Researcher: The target is a DUF2188 domain-containing protein from Actinomycetes, possibly just one domain of it: MSTDAYTWSYLDADGRPTTSDALPALTFPSQGEAEAWFAEEWEEVRAAGVDAVALLRGEDVVYGPMSLQAMGE

The starting antibody Fv, numbered sequentially along each chain, is: VH: EVQLVESGGSVVQPGRALRLSCAASGIALSSSNSYWVRQAPGKGLEWLGYINSDGDGTYYADSVKGRFTISRDNSKNTLYLQMNSLRIEDTAVYYCAKFVGYSITYPSYMAVWGQGTTVTVSS VL: QSVLTQPRSVSGSPGQSVTISCTGTSSDKRIAFGISWYQQHPGKAPKFMIYDVSRRPSGVPDRFSGSKSGNTASLIISGLQAEDEADYYCSSESLGRVSVFGGGTQLTVL

In silico complex, binder last:
Amino acid sequence: MSTDAYTWSYLDADGRPTTSDALPALTFPSQGEAEAWFAEEWEEVRAAGVDAVALLRGEDVVYGPMSLQAMGE
Amino acid sequence: EVQLVESGGSVVQPGRALRLSCAASGIALSSSNSYWVRQAPGKGLEWLGYINSDGDGTYYADSVKGRFTISRDNSKNTLYLQMNSLRIEDTAVYYCAKFVGYSITYPSYMAVWGQGTTVTVSS
Amino acid sequence: QSVLTQPRSVSGSPGQSVTISCTGTSSDKRIAFGISWYQQHPGKAPKFMIYDVSRRPSGVPDRFSGSKSGNTASLIISGLQAEDEADYYCSSESLGRVSVFGGGTQLTVL
């Protein structure tokens, strides 16, 4: 039985996983819940120094890296 | 090796229905989002929509919303595009696509596309 | 809804550099991220060339690069070669959800 949870991986400007204590290590039971959380929190994540994120399901990359810079800014 | 192979394209009359299939190998379709794209003759690429990793979230472009349905059968590792109420302007090559990550430690991301299957809608 | 504008065509000579632009409109400041670039030769499926503005997938030569300034992303092809003659499309993504392709740019190598 798969129990893989969804998590956000946070990347710094060098493309490496960040280790900041200010960033929550949350798990989500679904993709929709992970995305709903991120839609509300992405500005705080960017303010914490995160340059890009990836959505993971267990060890699988669902998508990303996805830059937190808006196109058009 | 990850491969996607589309099938089911044919010549059909307007108003009819058609189901396209995309058989995946080398990766589970549930590992990430899966997409349908089309390209009309001589025209650019058009995203049609996707089904998310869970299989319970879908998105459709306005041009096909209400007429097309994306679904997935995990046991067959196959993605489907159900096309209803086909119109002449739906004539196109239809591709399935999937984005594949290799590692979160060394982010590497690639897209895998099928070869396409041709749908022609004509009277 | 986002619109991505590309020039219809660009041209360059072998060995030159060319730039293909992709200009978008800001429509959702909360989740408007990422630009990908695709290369398409006639009769072939698109090939993924650049993602997330400037990242290169494995196997794509480093003469292909990407950048962004303000509302415009750019695909830069240096050391232009005959086989680079193709159509090029930009595409936007938000939360891994693609939304639109640009209209495409035909690159001619003279």

Modeller: All structures and changes in binding here are computed predictions rather than measurements.

Researcher: How is binding affected by VH S31->Y, VH P107->F, VL R30->I and VL D52->L together?

Modeller: Negatively, by prediction. In the starting design, our reference, VH S31 rests against target D60, VH P107 against target L11, and VL D52 against target M66 and S67. VL R30 has no steady contact. The mutant cannot be placed reliably on the target, and no single substitution can be blamed.

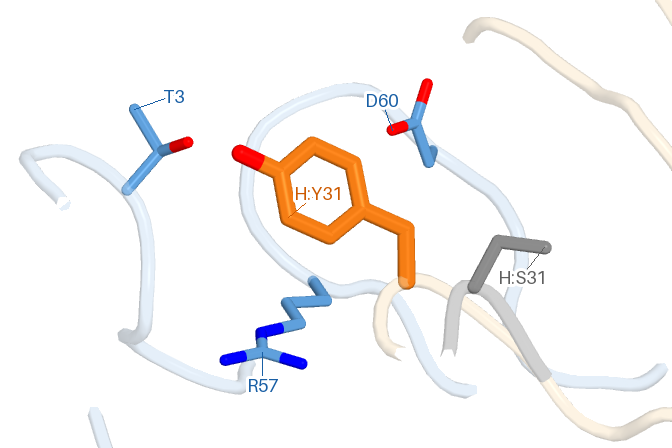
VH S31->Y near target T3, R57 and D60, with the old side chain gray, the new one orange and target residues blue. Throughout, dashed lines are the polar contacts of just the one model drawn; the description keeps to bonds found in a majority of the models.

Researcher: After VL D52->M alone, how well does the antibody bind?

Modeller: Probably less well than before. Besides packing, this CDR-L2 aspartate hydrogen-bonds to the backbone of target S67. The mutant's pose is uncertain, but methionine is a poor hydrogen-bond partner, which may explain the loss.

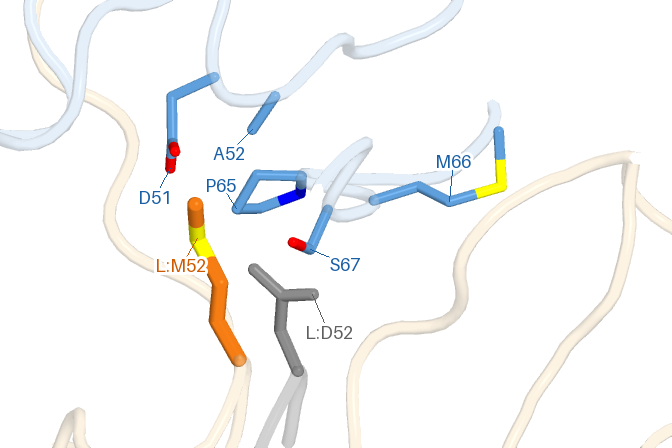
VL D52->M near target P65, M66 and S67.

Researcher: Suppose VH S32->M, D54->W, G101->P and Y109->T are introduced. What happens to binding?

Modeller: It is expected to weaken. VH S32 lies against target V62, VH D54 hydrogen-bonds to target Y6 and Q31, VH G101 grazes target V61, and VH Y109 covers target Y63 and G64. With so much altered and no dependable pose, the cause is unresolved.

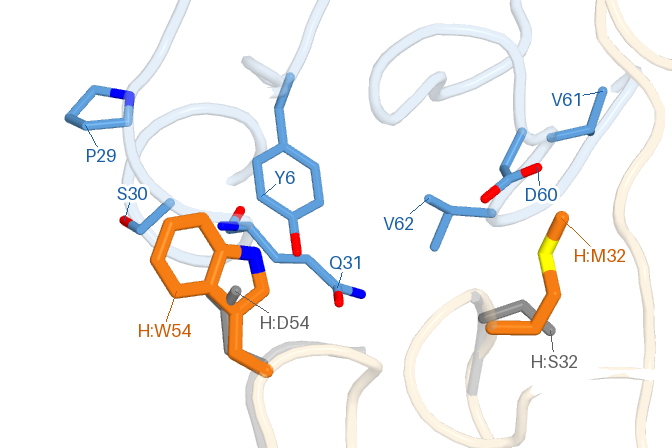
VH D54->W and S32->M, overlaid on the reference pose, near target Y6, Q31 and V62.

Researcher: Rate VL D52->E as a modification to binding.

Modeller: Harmful, the prediction says, and the pose is unclear. Glutamate keeps the charge but reaches one carbon farther. Since methionine also fares worse, I infer that aspartate's short reach suits the bond to the target S67 backbone.

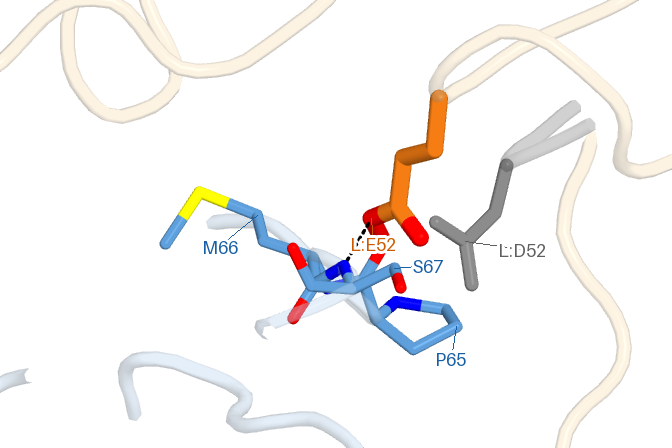
VL D52->E beside target P65, M66 and S67.

Researcher: If the reference acquires VH D54->L, which way does binding move?

Modeller: Downward, in the model. This CDR-H2 aspartate packs against target Y6 and S30, hydrogen-bonding to Y6 and the Q31 backbone. No trustworthy pose emerges for leucine, which is similar in size but has no polar group, so lost hydrogen bonding is a plausible cause.

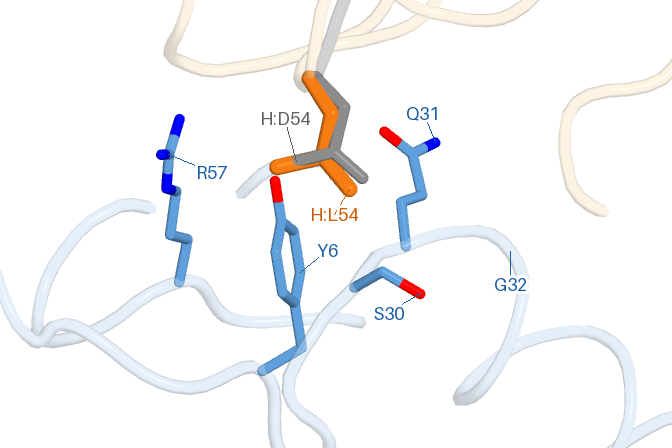
VH D54->L, overlaid on the reference pose, near target Y6, S30 and Q31.

Researcher: Consider VH D54->Y. Does it raise, lower or preserve binding?

Modeller: It is predicted to lower it, again without a settled pose. Tyrosine can hydrogen-bond, but its hydroxyl sits beyond a bulky ring. The site by target Y6 and Q31 seems to prefer a compact polar group.

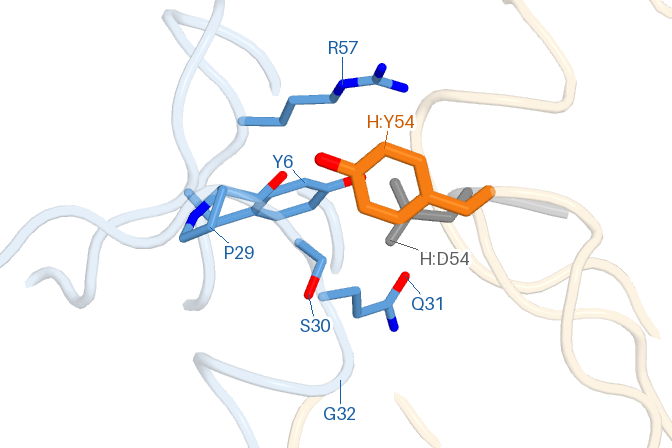
VH D54->Y, overlaid on the reference pose, near target Y6, S30 and Q31.

Researcher: How does VH P107->K affect binding?

Modeller: Negatively, according to the model. This CDR-H3 proline makes a nonpolar contact with target L11. Lysine's placement is unresolved, though a charge may be unwelcome beside that leucine.

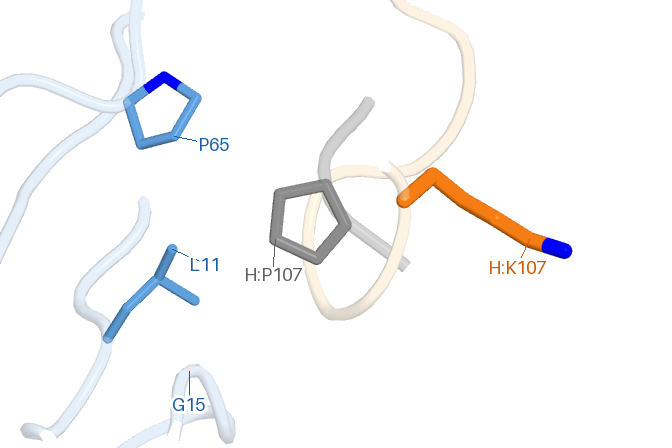
VH P107->K near target L11, G15 and P65.

Researcher: And how well does it bind after VH P107->A?

Modeller: Probably about as well as before, so the reference stays. The pose is too doubtful to say whether alanine still reaches target L11, but the result suggests that the proline ring is dispensable.

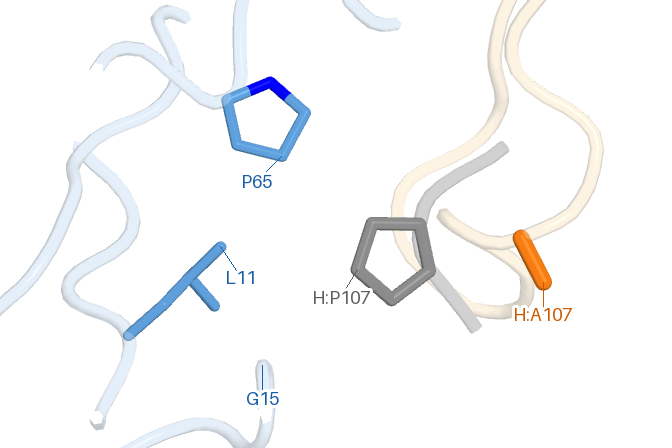
VH P107->A near target L11, G15 and P65.

Researcher: Suppose we introduce VH G101->L. What happens?

Modeller: Binding is predicted to weaken. The CDR-H3 glycine only brushes target V61, and the mutant has no reliable pose, so contacts explain little. Leucine might crowd the site or restrict a backbone that needs glycine's freedom.

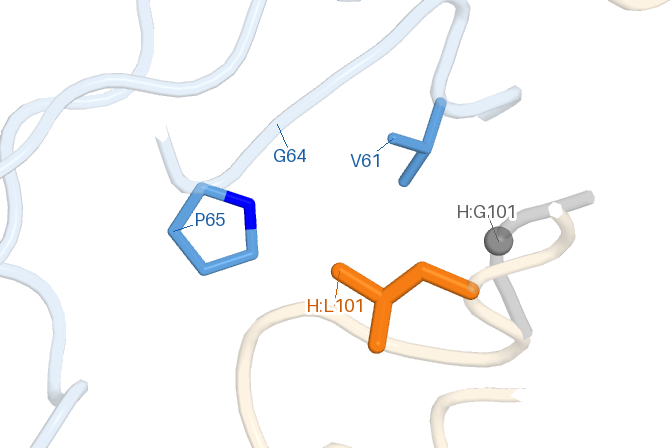
VH G101->L near target V61, G64 and P65.

Researcher: How would you rate VL L95->F?

Modeller: Most likely harmful. This CDR-L3 leucine nestles against target F38 and M66, with a backbone hydrogen bond to target Y63. Phenylalanine is also hydrophobic, so its larger, flat shape may be the trouble, though the mutant's arrangement is uncertain.

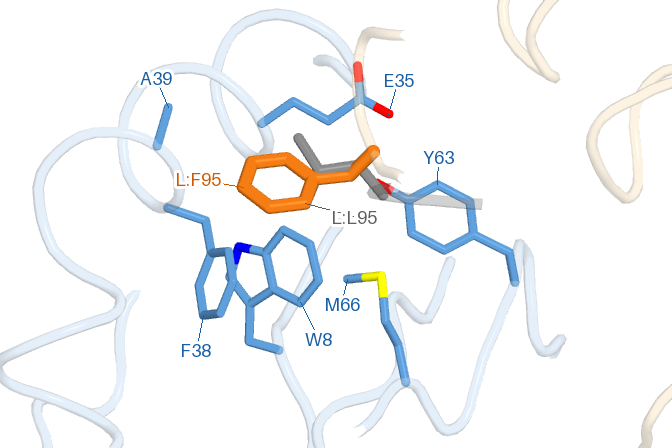
VL L95->F among target W8, F38, Y63 and M66.

Researcher: With VH Y109->Q in the reference, where does binding go?

Modeller: Downward, by prediction. The CDR-H3 tyrosine lies over target Y63 and G64. Glutamine may offer too little surface to replace that packing, but there is no firm pose to confirm it.

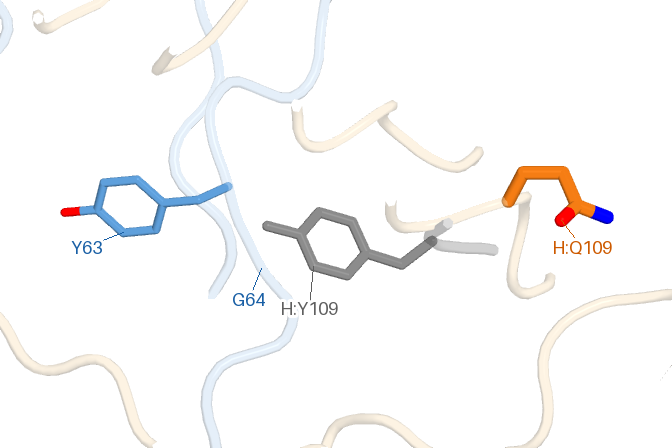
VH Y109->Q beside target Y63 and G64.

Researcher: Does VL F33->P raise, lower or preserve binding?

Modeller: It lowers predicted binding. The CDR-L1 phenylalanine leans on target A70. Proline removes the aromatic ring and constrains the backbone, and with the mutant poorly placed, either could be responsible.

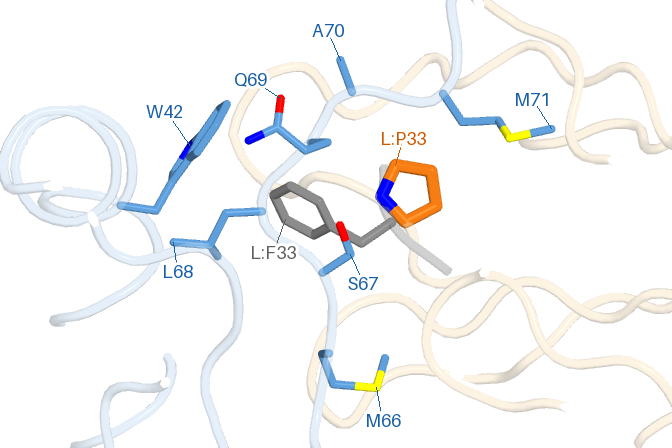
VL F33->P near target W42, L68, Q69 and A70.

Researcher: How is binding affected by VH N52->D?

Modeller: Positively, the model says, and this mutant becomes the reference. Both side chains pack against target Q31 from CDR-H2, so the contact changes lie elsewhere. VH S53 gains a hydrogen bond to target Q31, and VH I104 now meets target L11 and A54. Packing is lost between VH S31 and target D60, VH S53 and target Y6, and VH Y109 and target G64. Aspartate keeps asparagine's shape while adding a charge, and may help orient the loop toward Q31.

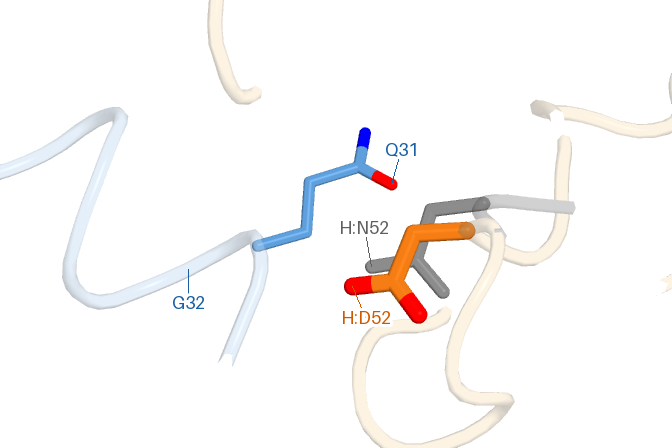
VH N52->D beside target Q31 and G32.

Researcher: After VH S32->G, how well does this version bind?

Modeller: Probably about as well as before, and the substitution is not kept. The CDR-H1 serine packs against target V62, whereas glycine hardly reaches it, and VH I104 loses target A54. Those contacts apparently contribute little.

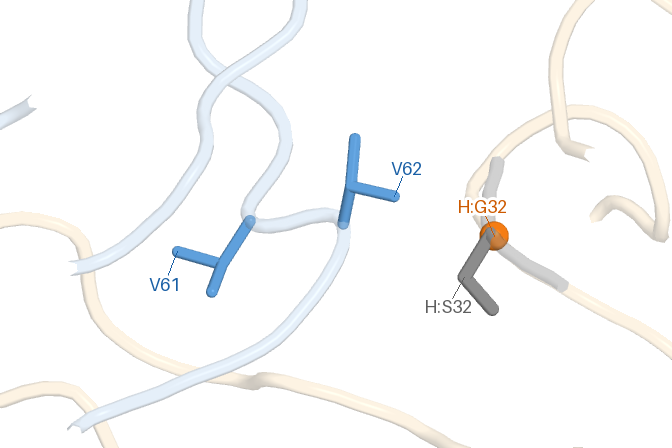
VH S32->G near target V61 and V62.

Researcher: Suppose VH S32->I, VH D52->Y, VH Y109->H and VL R55->K go in together. What happens?

Modeller: Predicted binding weakens sharply, and no credible pose remains. In the reference, the VH residues meet target V62, Q31 and Y63 respectively, while VL R55 skims target A52 and P65. A large ring could crowd Q31, but this mutant cannot separate that from the other changes.

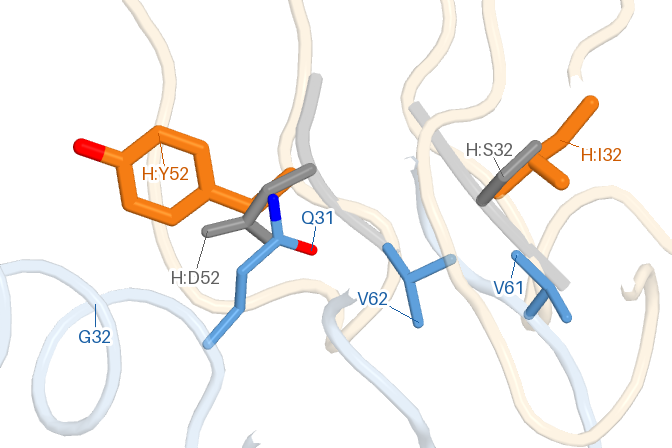
VH D52->Y and S32->I, overlaid on the reference pose, near target Q31, G32 and V62.

Researcher: Rate the combination of VH P107->L, VH Y109->R, VL A32->Y and VL S94->W.

Modeller: Beneficial, by prediction, and all four enter the reference. VL A32 only grazes target M71, whereas tyrosine packs against it. VL S94 has no steady contact, whereas tryptophan lies against target W42 and M66. The VH contacts loosen: position 107 trades packing on target P65 for a light touch on G15, and position 109 goes from packing on target Y63 to brushing Y63 and G64.

Elsewhere, VL F33 shifts from target M66 to W42, VL Y51 meets target P65, VH S31 regains target D60, and VL L95 leaves target E35. Aromatic rings covering methionine and tryptophan are a plausible source of the gain, but no substitution is isolated.

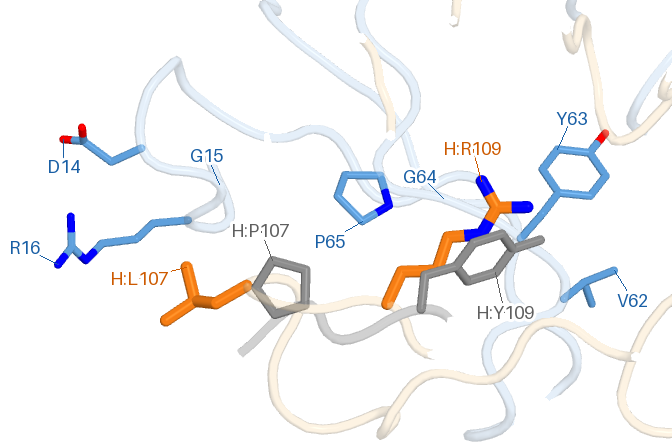
VH Y109->R and P107->L near target G15, Y63, G64 and P65.

Researcher: If that reference acquires VL V98->P, which direction does binding move?

Modeller: Strongly upward, in the model, so proline is carried forward. Neither residue makes steady contact with the target, and the only contact change is that VL L95 loses target M66, which does not explain the gain. Proline might stiffen CDR-L3 in a shape that presents VL W94 and L95 well.

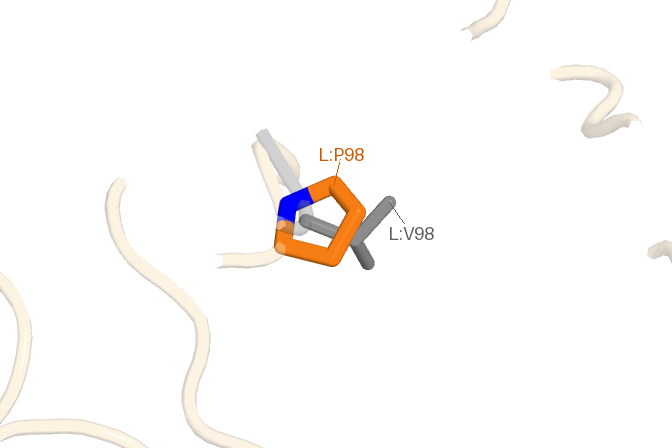
VL V98->P, with no target residue close enough to be drawn.

Researcher: Which design is best overall?

Modeller: That last mutant, combining VH N52->D, P107->L and Y109->R with VL A32->Y, S94->W and V98->P. Its modelled interface is confident, and it is predicted to bind far better than the start: VH: EVQLVESGGSVVQPGRALRLSCAASGIALSSSNSYWVRQAPGKGLEWLGYIDSDGDGTYYADSVKGRFTISRDNSKNTLYLQMNSLRIEDTAVYYCAKFVGYSITYLSRMAVWGQGTTVTVSS VL: QSVLTQPRSVSGSPGQSVTISCTGTSSDKRIYFGISWYQQHPGKAPKFMIYDVSRRPSGVPDRFSGSKSGNTASLIISGLQAEDEADYYCSSEWLGRPSVFGGGTQLTVL

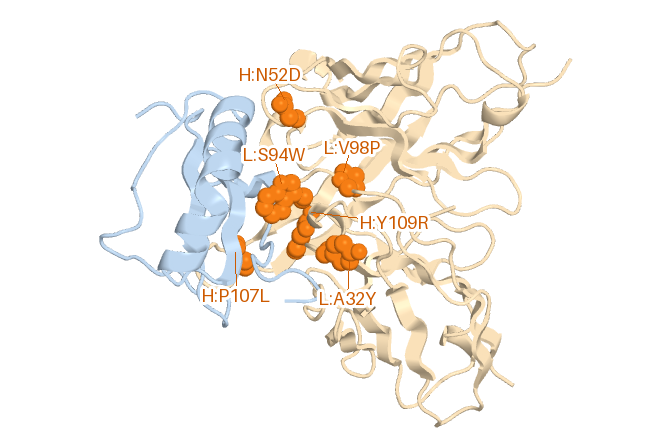
The final complex, with the target pale blue, the binder pale orange and side chains that differ from the start as orange spheres.

Researcher: What does this target want from a binder?

Modeller: The predictions favor compact polar residues facing target Y6, Q31 and R57. VH N33, S53 and D54 supply hydrogen bonds there, with VH D52 packed against Q31. They also favor aspartate at VL 52, bonding to the target S67 backbone.

The target's nonpolar surface appears to suit hydrophobic and aromatic side chains: VL L95 against W8, F38 and Y63, VL W94 against W42 and M66, VL F33 against W42 and L68 to A70, and VL Y32 against M71. The support for VL Y32 and W94 comes from a combined mutant. Proline at VL 98 is strongly favored, perhaps for loop shape.

The predictions argue against longer side chains at VL 52, leucine or tyrosine at VH 54, leucine at VH 101, lysine at VH 107, glutamine at VH 109, proline at VL 33 and phenylalanine at VL 95. Overall, they favor keeping the short polar anchors and the leucine at VL 95, and adding aromatic surface where small residues leave the target's nonpolar side chains within reach.